# Designing a nanobody against a polyketide cyclase/dehydrase

The target is a polyketide cyclase/dehydrase, possibly a single domain of a larger protein.

Target sequence: MALAKVSKEFPVAPDRVWTVLTDPHRFEQWLTVHTKWKELPPAQLSAGATMTEVLSIMGMANTITFTVVDYDAPNTTKFSGTGMAGAQISFTLTVTPQGDNNSLVTIDAEFISQMMVGAIGGAIERASTRELDASLTKLAGLLA

Starting nanobody: EVQLVESGGGLVQAGGSLRLSCVASGITVEKAMLAWYRQPPGNERDWVATIFLDLTSYADSVKGRFTVSRDNAKNTLYLQMNSLEPEDTATYYCWDYSNDIWGQGTLVTVSS

Backbone model:
Amino acid sequence: MALAKVSKEFPVAPDRVWTVLTDPHRFEQWLTVHTKWKELPPAQLSAGATMTEVLSIMGMANTITFTVVDYDAPNTTKFSGTGMAGAQISFTLTVTPQGDNNSLVTIDAEFISQMMVGAIGGAIERASTRELDASLTKLAGLLA
Amino acid sequence: EVQLVESGGGLVQAGGSLRLSCVASGITVEKAMLAWYRQPPGNERDWVATIFLDLTSYADSVKGRFTVSRDNAKNTLYLQMNSLEPEDTATYYCWDYSNDIWGQGTLVTVSS
Repeated sequence: MALAKVSKEFPVAPDRVWTVLTDPHRFEQWLTVHTKWKELPPAQLSAGATMTEVLSIMGMANTITFTVVDYDAPNTTKFSGTGMAGAQISFTLTVTPQGDNNSLVTIDAEFISQMMVGAIGGAIERASTRELDASLTKLAGLLA
Repeated sequence: EVQLVESGGGLVQAGGSLRLSCVASGITVEKAMLAWYRQPPGNERDWVATIFLDLTSYADSVKGRFTVSRDNAKNTLYLQMNSLEPEDTATYYCWDYSNDIWGQGTLVTVSS
């Protein structure tokens, strides 16, 4: 199992953060692990929606069909899917208000596969953490 | 086109050793994330070992007995299997992470 959890405070109202954070058409602008969509997602997400995304970590591409398994606007949403060789992948996006004009954004990534143990699991965990931290910095730039 | 071809399987007595090969084309094994899986008779495929760059990982059941390696000049992935047990009897497959491509498999039978 590989786990990556990153957080960043944004001087931006929670609703505005939520709108950008959860718009899949904007992922190419800030989410560094995003490569492309194979099936364009709906403009508005809802529980049960599906989307097919190519992600890249450590230069390794993986095609995943995600299902939105939880959509609690404007607070949290979770996408879950199965990648190649049965790897289970989920992302949880959370916006926590820090007052009217401040937000804490948290991204939780979970990768479950038999091969994500030992040194390789650790490398994926570190790389994912670096990528998601960089992604939040880019997202802050979009919202500035 | 990516292809993986396993070879080197056969019948071996318990306690013996065997080296499997996986010859790749359409990818460069030096830069690929590659794995060995095995499918025991009547069961699903189980992960055995992974190699990526200078990193390796092993399933607990094979740790200390199996070694994954590669020869970049021959574009070939290897699995050295030592101290074989009857429970290691399976069809062994190599797998390329990025393309989700499997080889045809090579059968290993370990007799008691």

The site is rich in methionine. On the target, Met60, Ala61, Asn62 and Met84 lie on strands, Met58 and Ala85 lie in loops, and a loop from Ser113 to Gly118 leads into a helix bearing Ala119, Ile120 and Ile124.

All structures and binding effects here are computed, not measured. Nanobody numbering is sequential. Each mutant is built on and compared with the reference, the best design up to that point.

## S57V + W95M

The binder's Ser57, in CDR2, hydrogen-bonds to the target backbone at Val117 and Ile120. Its Trp95, in CDR3, rests on the target's Met84, Ala85 and Met115. Predicted binding is worse than for the reference, with no reliable pose. Valine cannot make serine's side-chain hydrogen bonds, but either substitution could be responsible.

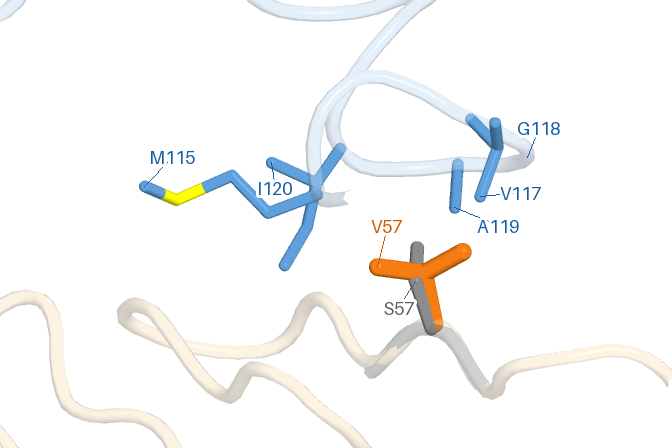
S57V, overlaid on the earlier pose, beside target Val117 and Ile120, with the old side chain gray, the new one orange and the target blue. The close-ups each come from a single predicted structure, whose polar contacts are dashed; only those that persist from model to model count as bonds in the text.

## Y58V + Y97W + S98I

The binder's Tyr97 lies against the target's Met60, Asn62 and Met115, hydrogen-bonding to Asn62. Its Tyr58 grazes target Val117, and its Ser98 grazes Met60, Ala61 and Met84. With these substitutions, recognition is expected to deteriorate. The complex cannot be modelled with confidence. Extra bulk in CDR3 is one possible, untested cause.

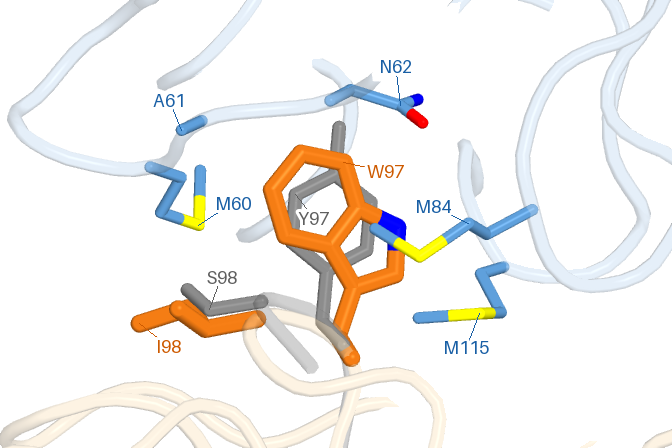
Y97W and S98I near target Met60, Ala61, Asn62 and Met115.

## F52L + S57E

In CDR2, Phe52 contacts the target's Met58 and Met60, while Ser57 bonds to the backbone at target Val117 and Ile120. Once both are replaced, the modelled interaction is strengthened, and this mutant becomes the reference.

Leu52 keeps both methionines and adds target Ile120. Glu57 lies along target Val117, Gly118 and Ile120 and hydrogen-bonds to the Ala119 backbone. A carboxylate plausibly suits the exposed amides at the start of a helix, though the two substitutions are not tested separately here.

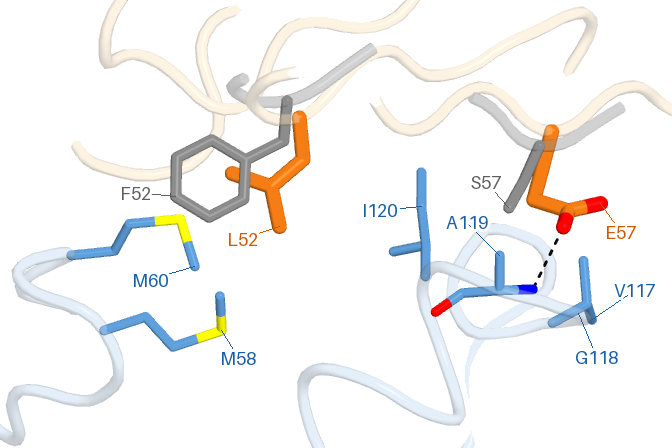
S57E and F52L with target Met58, Met60 and Val117 through Ile120.

## L55H

Leu55 in CDR2 sits against Ala119 and Ile120 on the target helix. The L55H mutant is predicted to bind less avidly than the reference. No dependable pose emerges, and a polar ring is probably a poor match for this aliphatic surface.

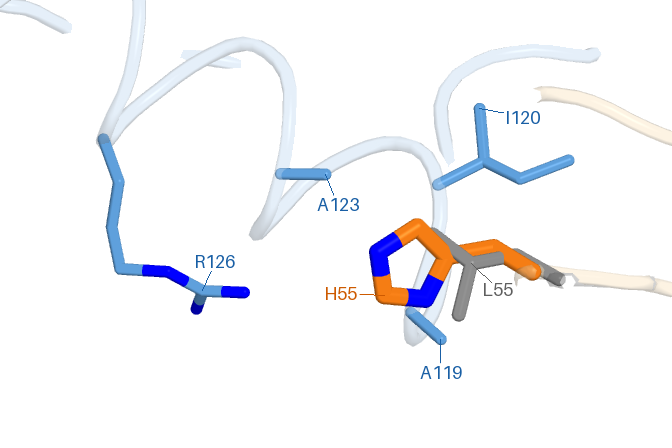
L55H beside target Ala119, Ile120, Ala123 and Arg126.

## W95V + S98I

The binder's Trp95 covers target Met84, Ala85 and Met115, and its Ser98 now hydrogen-bonds to the backbone of target Ala61. The computed binder is likely far looser than the reference, and its placement is uncertain. Both mutants carrying S98I fare poorly, perhaps through loss of the serine hydroxyl, but neither isolates it.

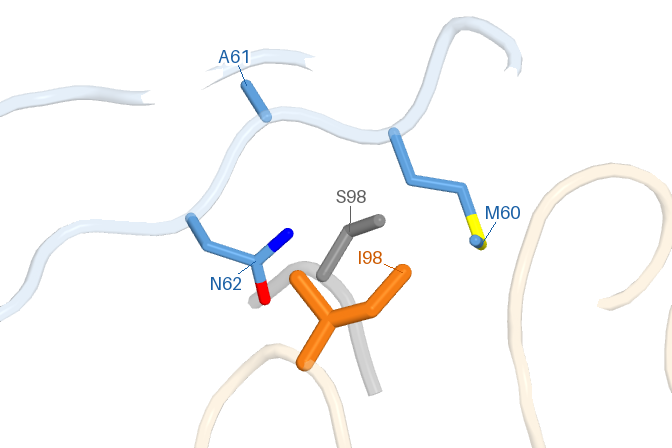
S98I next to target Met60, Ala61 and Asn62.

## E57S + Y97F

The binder's Glu57 bonds to the backbone of target Ala119. Its Tyr97 hydrogen-bonds to target Asn62 and contacts Met115 and Met116. The prediction puts this mutant below the reference. Each substitution removes a polar group, and without a trustworthy pose their effects cannot be separated.

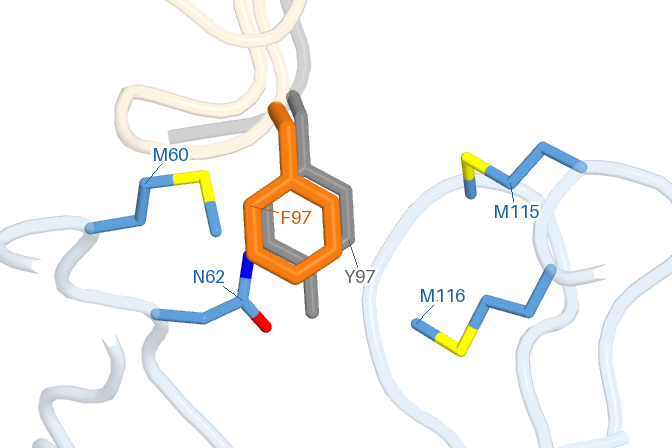
Y97F among target Met60, Asn62, Met115 and Met116.

## T50I + T56R

Two CDR2 threonines meet target Ile120, Thr50 firmly and Thr56 only lightly. Should both be replaced, recognition is predicted to deteriorate sharply. The model settles on no clear binding mode. Both new side chains are larger, so crowding is conceivable.

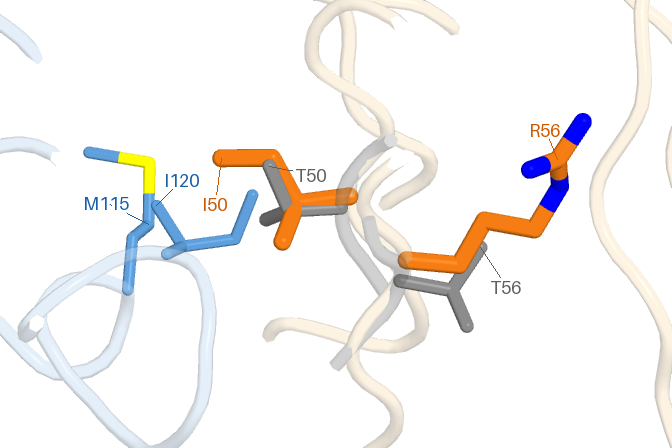
T50I and T56R near target Met115 and Ile120.

## I51V + L53N + E57Q

The binder's Ile51 and Leu53 only brush target Ile120 and Met58, respectively, while its Glu57 lies across the start of the target helix. Once these substitutions are made, the modelled interaction is undermined.

Val51 has no lasting contact, and Asn53 still brushes target Met58. Gln57 keeps the bond to target Ala119 but loses Gly118. Glutamate's charge may matter, although the other substitutions could contribute.

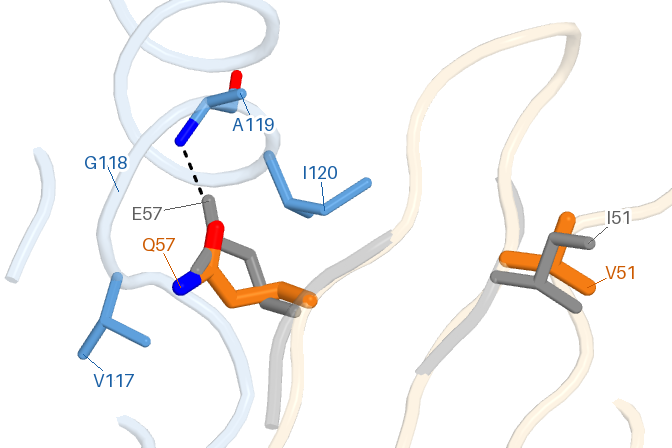
E57Q and I51V with target Val117 through Ile120.

## W95Q

The large ring of the binder's Trp95 presses on target Met84, Ala85 and Met115. The W95Q mutant should, by prediction, bind more avidly than the reference, and it takes over that role.

Gln95 only skims target Ala85 and Met115, while the binder's Tyr97 gains contact with Ala85. Removing the ring may let CDR3 settle differently. Smaller size alone is not an established explanation, since methionine and valine here fare poorly, albeit alongside other substitutions.

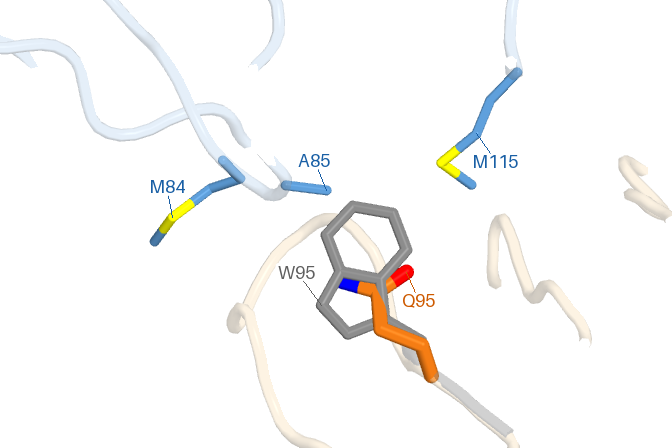
W95Q facing target Met84, Ala85 and Met115.

## D100H

Asp100 in CDR3 leans on target Met84. This mutant is likely looser than the reference in the computed comparison. His100 still reaches that methionine, but the binder's Tyr97 no longer does. The ring may disturb the loop, or the acidic group may be missed.

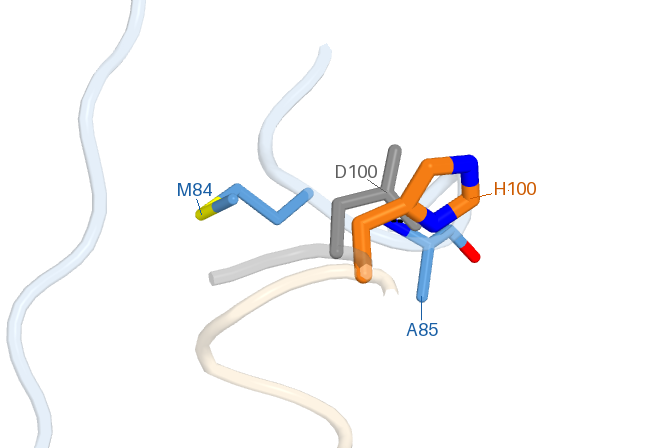
D100H beside target Met84 and Ala85.

## M33L

Met33 in CDR1 contacts the target's Met60 and Met115. Predicted binding is far worse, with no credible pose. Leucine is also hydrophobic, so shape is the likely issue: a long, flexible side chain may fit between the target methionines where a branched one cannot.

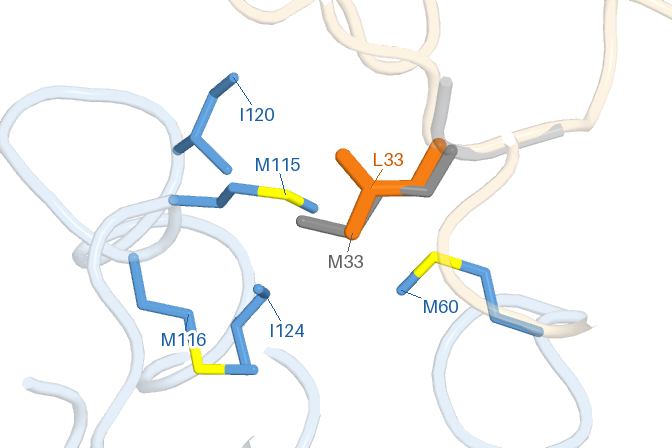
M33L amid target Met60, Met115, Met116 and Ile124.

## L53R + Y97F + N99H

The binder's Leu53 and Asn99 make glancing contact with target Met58 and Met84, respectively. Its Tyr97 hydrogen-bonds to target Asn62 and also touches Met84, Ala85, Ala87, Met115 and Met116. With all three replaced, recognition is expected to improve greatly, and this mutant becomes the reference.

Phe97 retains target Ala87, Met115 and Met116 and bonds to Asn62 through its own backbone. Arg53 has no persistent contact, and His99 grazes target Met84 and Ala85. Elsewhere, the binder's Met33 gains target Met116 and Ile124, and its Thr50 bonds to the backbone of Met115, a residue its Trp47 no longer touches.

Dropping the hydroxyl may let the ring seat better among the methionines, but no single substitution can take the credit. Y97F also appears in the weaker mutant with E57S, so context evidently matters.

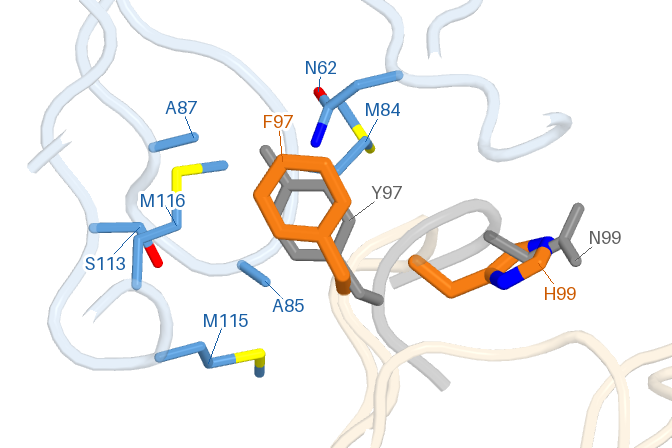
Y97F and N99H with target Asn62, Met84, Ala87, Met115 and Met116.

## E57S + H99N

These substitutions restore two starting residues. The binder's Glu57 spans target Val117 to Ile120, and its His99 lightly touches Met84 and Ala85. Once both revert, the predicted interaction is severely undermined.

Ser57 keeps only a bond to the target's Val117 backbone, and Asn99 grazes only Met84. The binder's Met33, Thr50 and Leu52 lose their links to target Met116, the Met115 backbone and Ile124, respectively, although its Phe97 gains Ala85. Every mutant that gives up Glu57 is weaker, suggesting that it anchors CDR2, but each carries other substitutions too.

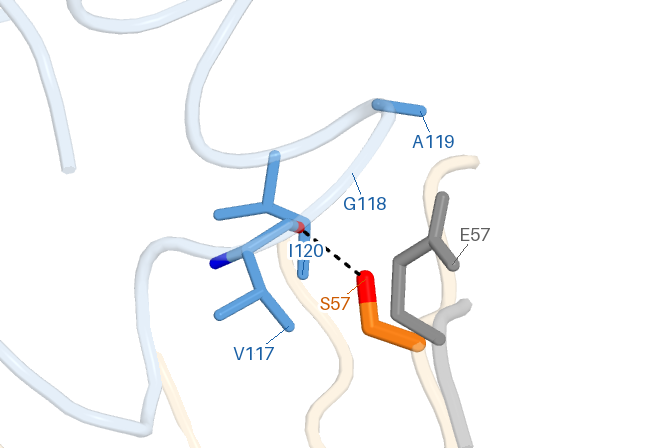
E57S beside target Val117, Gly118, Ala119 and Ile120.

## L55M + F97V

The binder's Leu55 rests on target Ala119 and Ile120, and its Phe97 contacts Asn62, Ala87, Met115 and Met116. This mutant is predicted to bind far less avidly than the reference.

Met55 keeps its contacts and adds target Ala123. Val97 touches only target Met84 and Met115, and the Asn62 bond disappears. The binder's Met33 loses target Met116 and Ile124, while Met115 trades contact with binder Ala35 for Tyr37 and Trp47. The missing aromatic ring is the likelier cause, though it is not isolated.

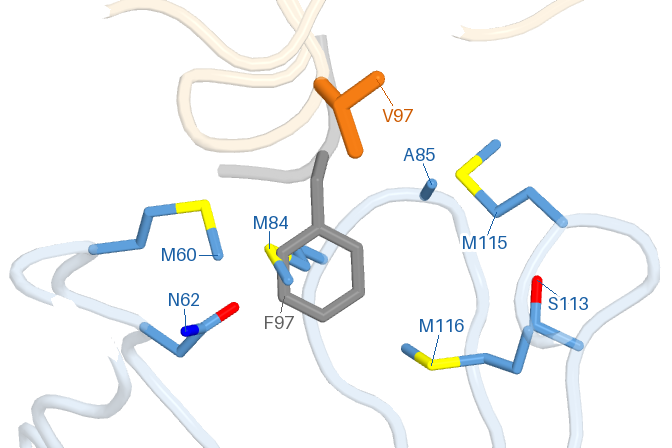
F97V among target Asn62, Met84, Met115 and Met116.

## D100E

The binder's Asp100 contacts target Met84 and now hydrogen-bonds to the Ala85 backbone. The modelled binder is likely on par with the reference, which stays in place. Glu100 loses the Met84 contact but keeps the bond, suggesting that either acid can serve.

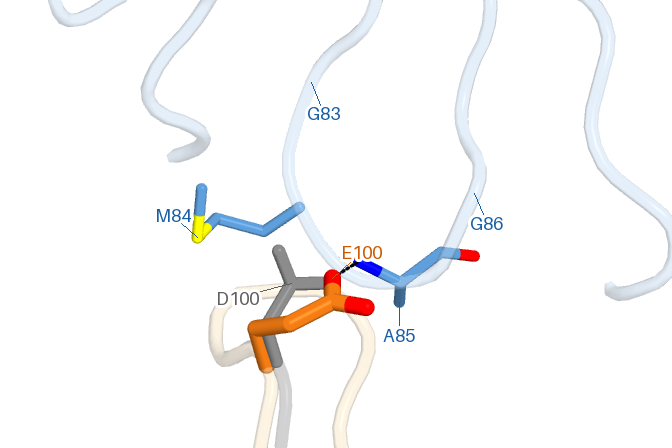
D100E along target Gly83, Met84, Ala85 and Gly86.

## The resulting design

The best design carries F52L + L53R + S57E + W95Q + Y97F + N99H. Its predicted binding is far better than that of the starting nanobody, and its interface is modelled with confidence.

Final sequence: EVQLVESGGGLVQAGGSLRLSCVASGITVEKAMLAWYRQPPGNERDWVATILRDLTEYADSVKGRFTVSRDNAKNTLYLQMNSLEPEDTATYYCQDFSHDIWGQGTLVTVSS

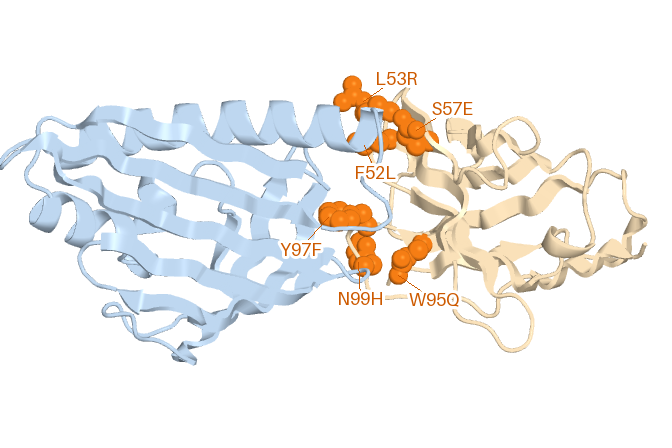
The final complex, with the target pale blue, the binder pale orange and side chains that differ from the start as orange spheres.

## What the target wants from a binder

The predictions favor a closely fitted hydrophobic center edged by hydrogen bonds to the target backbone. The binder's Met33 and Phe97 share the target's Met115 and Met116, while its Leu52 and Leu55 cover the helix around Ile120. The framework residues Tyr37 and Trp47 add contact with target Gln114.

At the edges, the favored binder residues are Glu57 at the start of the target helix, Thr50 at the Met115 backbone, Ser98 at Ala61, and either acid at position 100 near Ala85. Glutamine is preferred to tryptophan at binder position 95. The binder's Arg53 and His99 belong to the best design, but their sparse contacts do not explain a benefit.

Single substitutions argue against leucine at binder position 33 and histidine at 55 or 100. Combined substitutions argue more tentatively against giving up Glu57, placing valine or tryptophan at 97, or placing isoleucine at 50 or 98.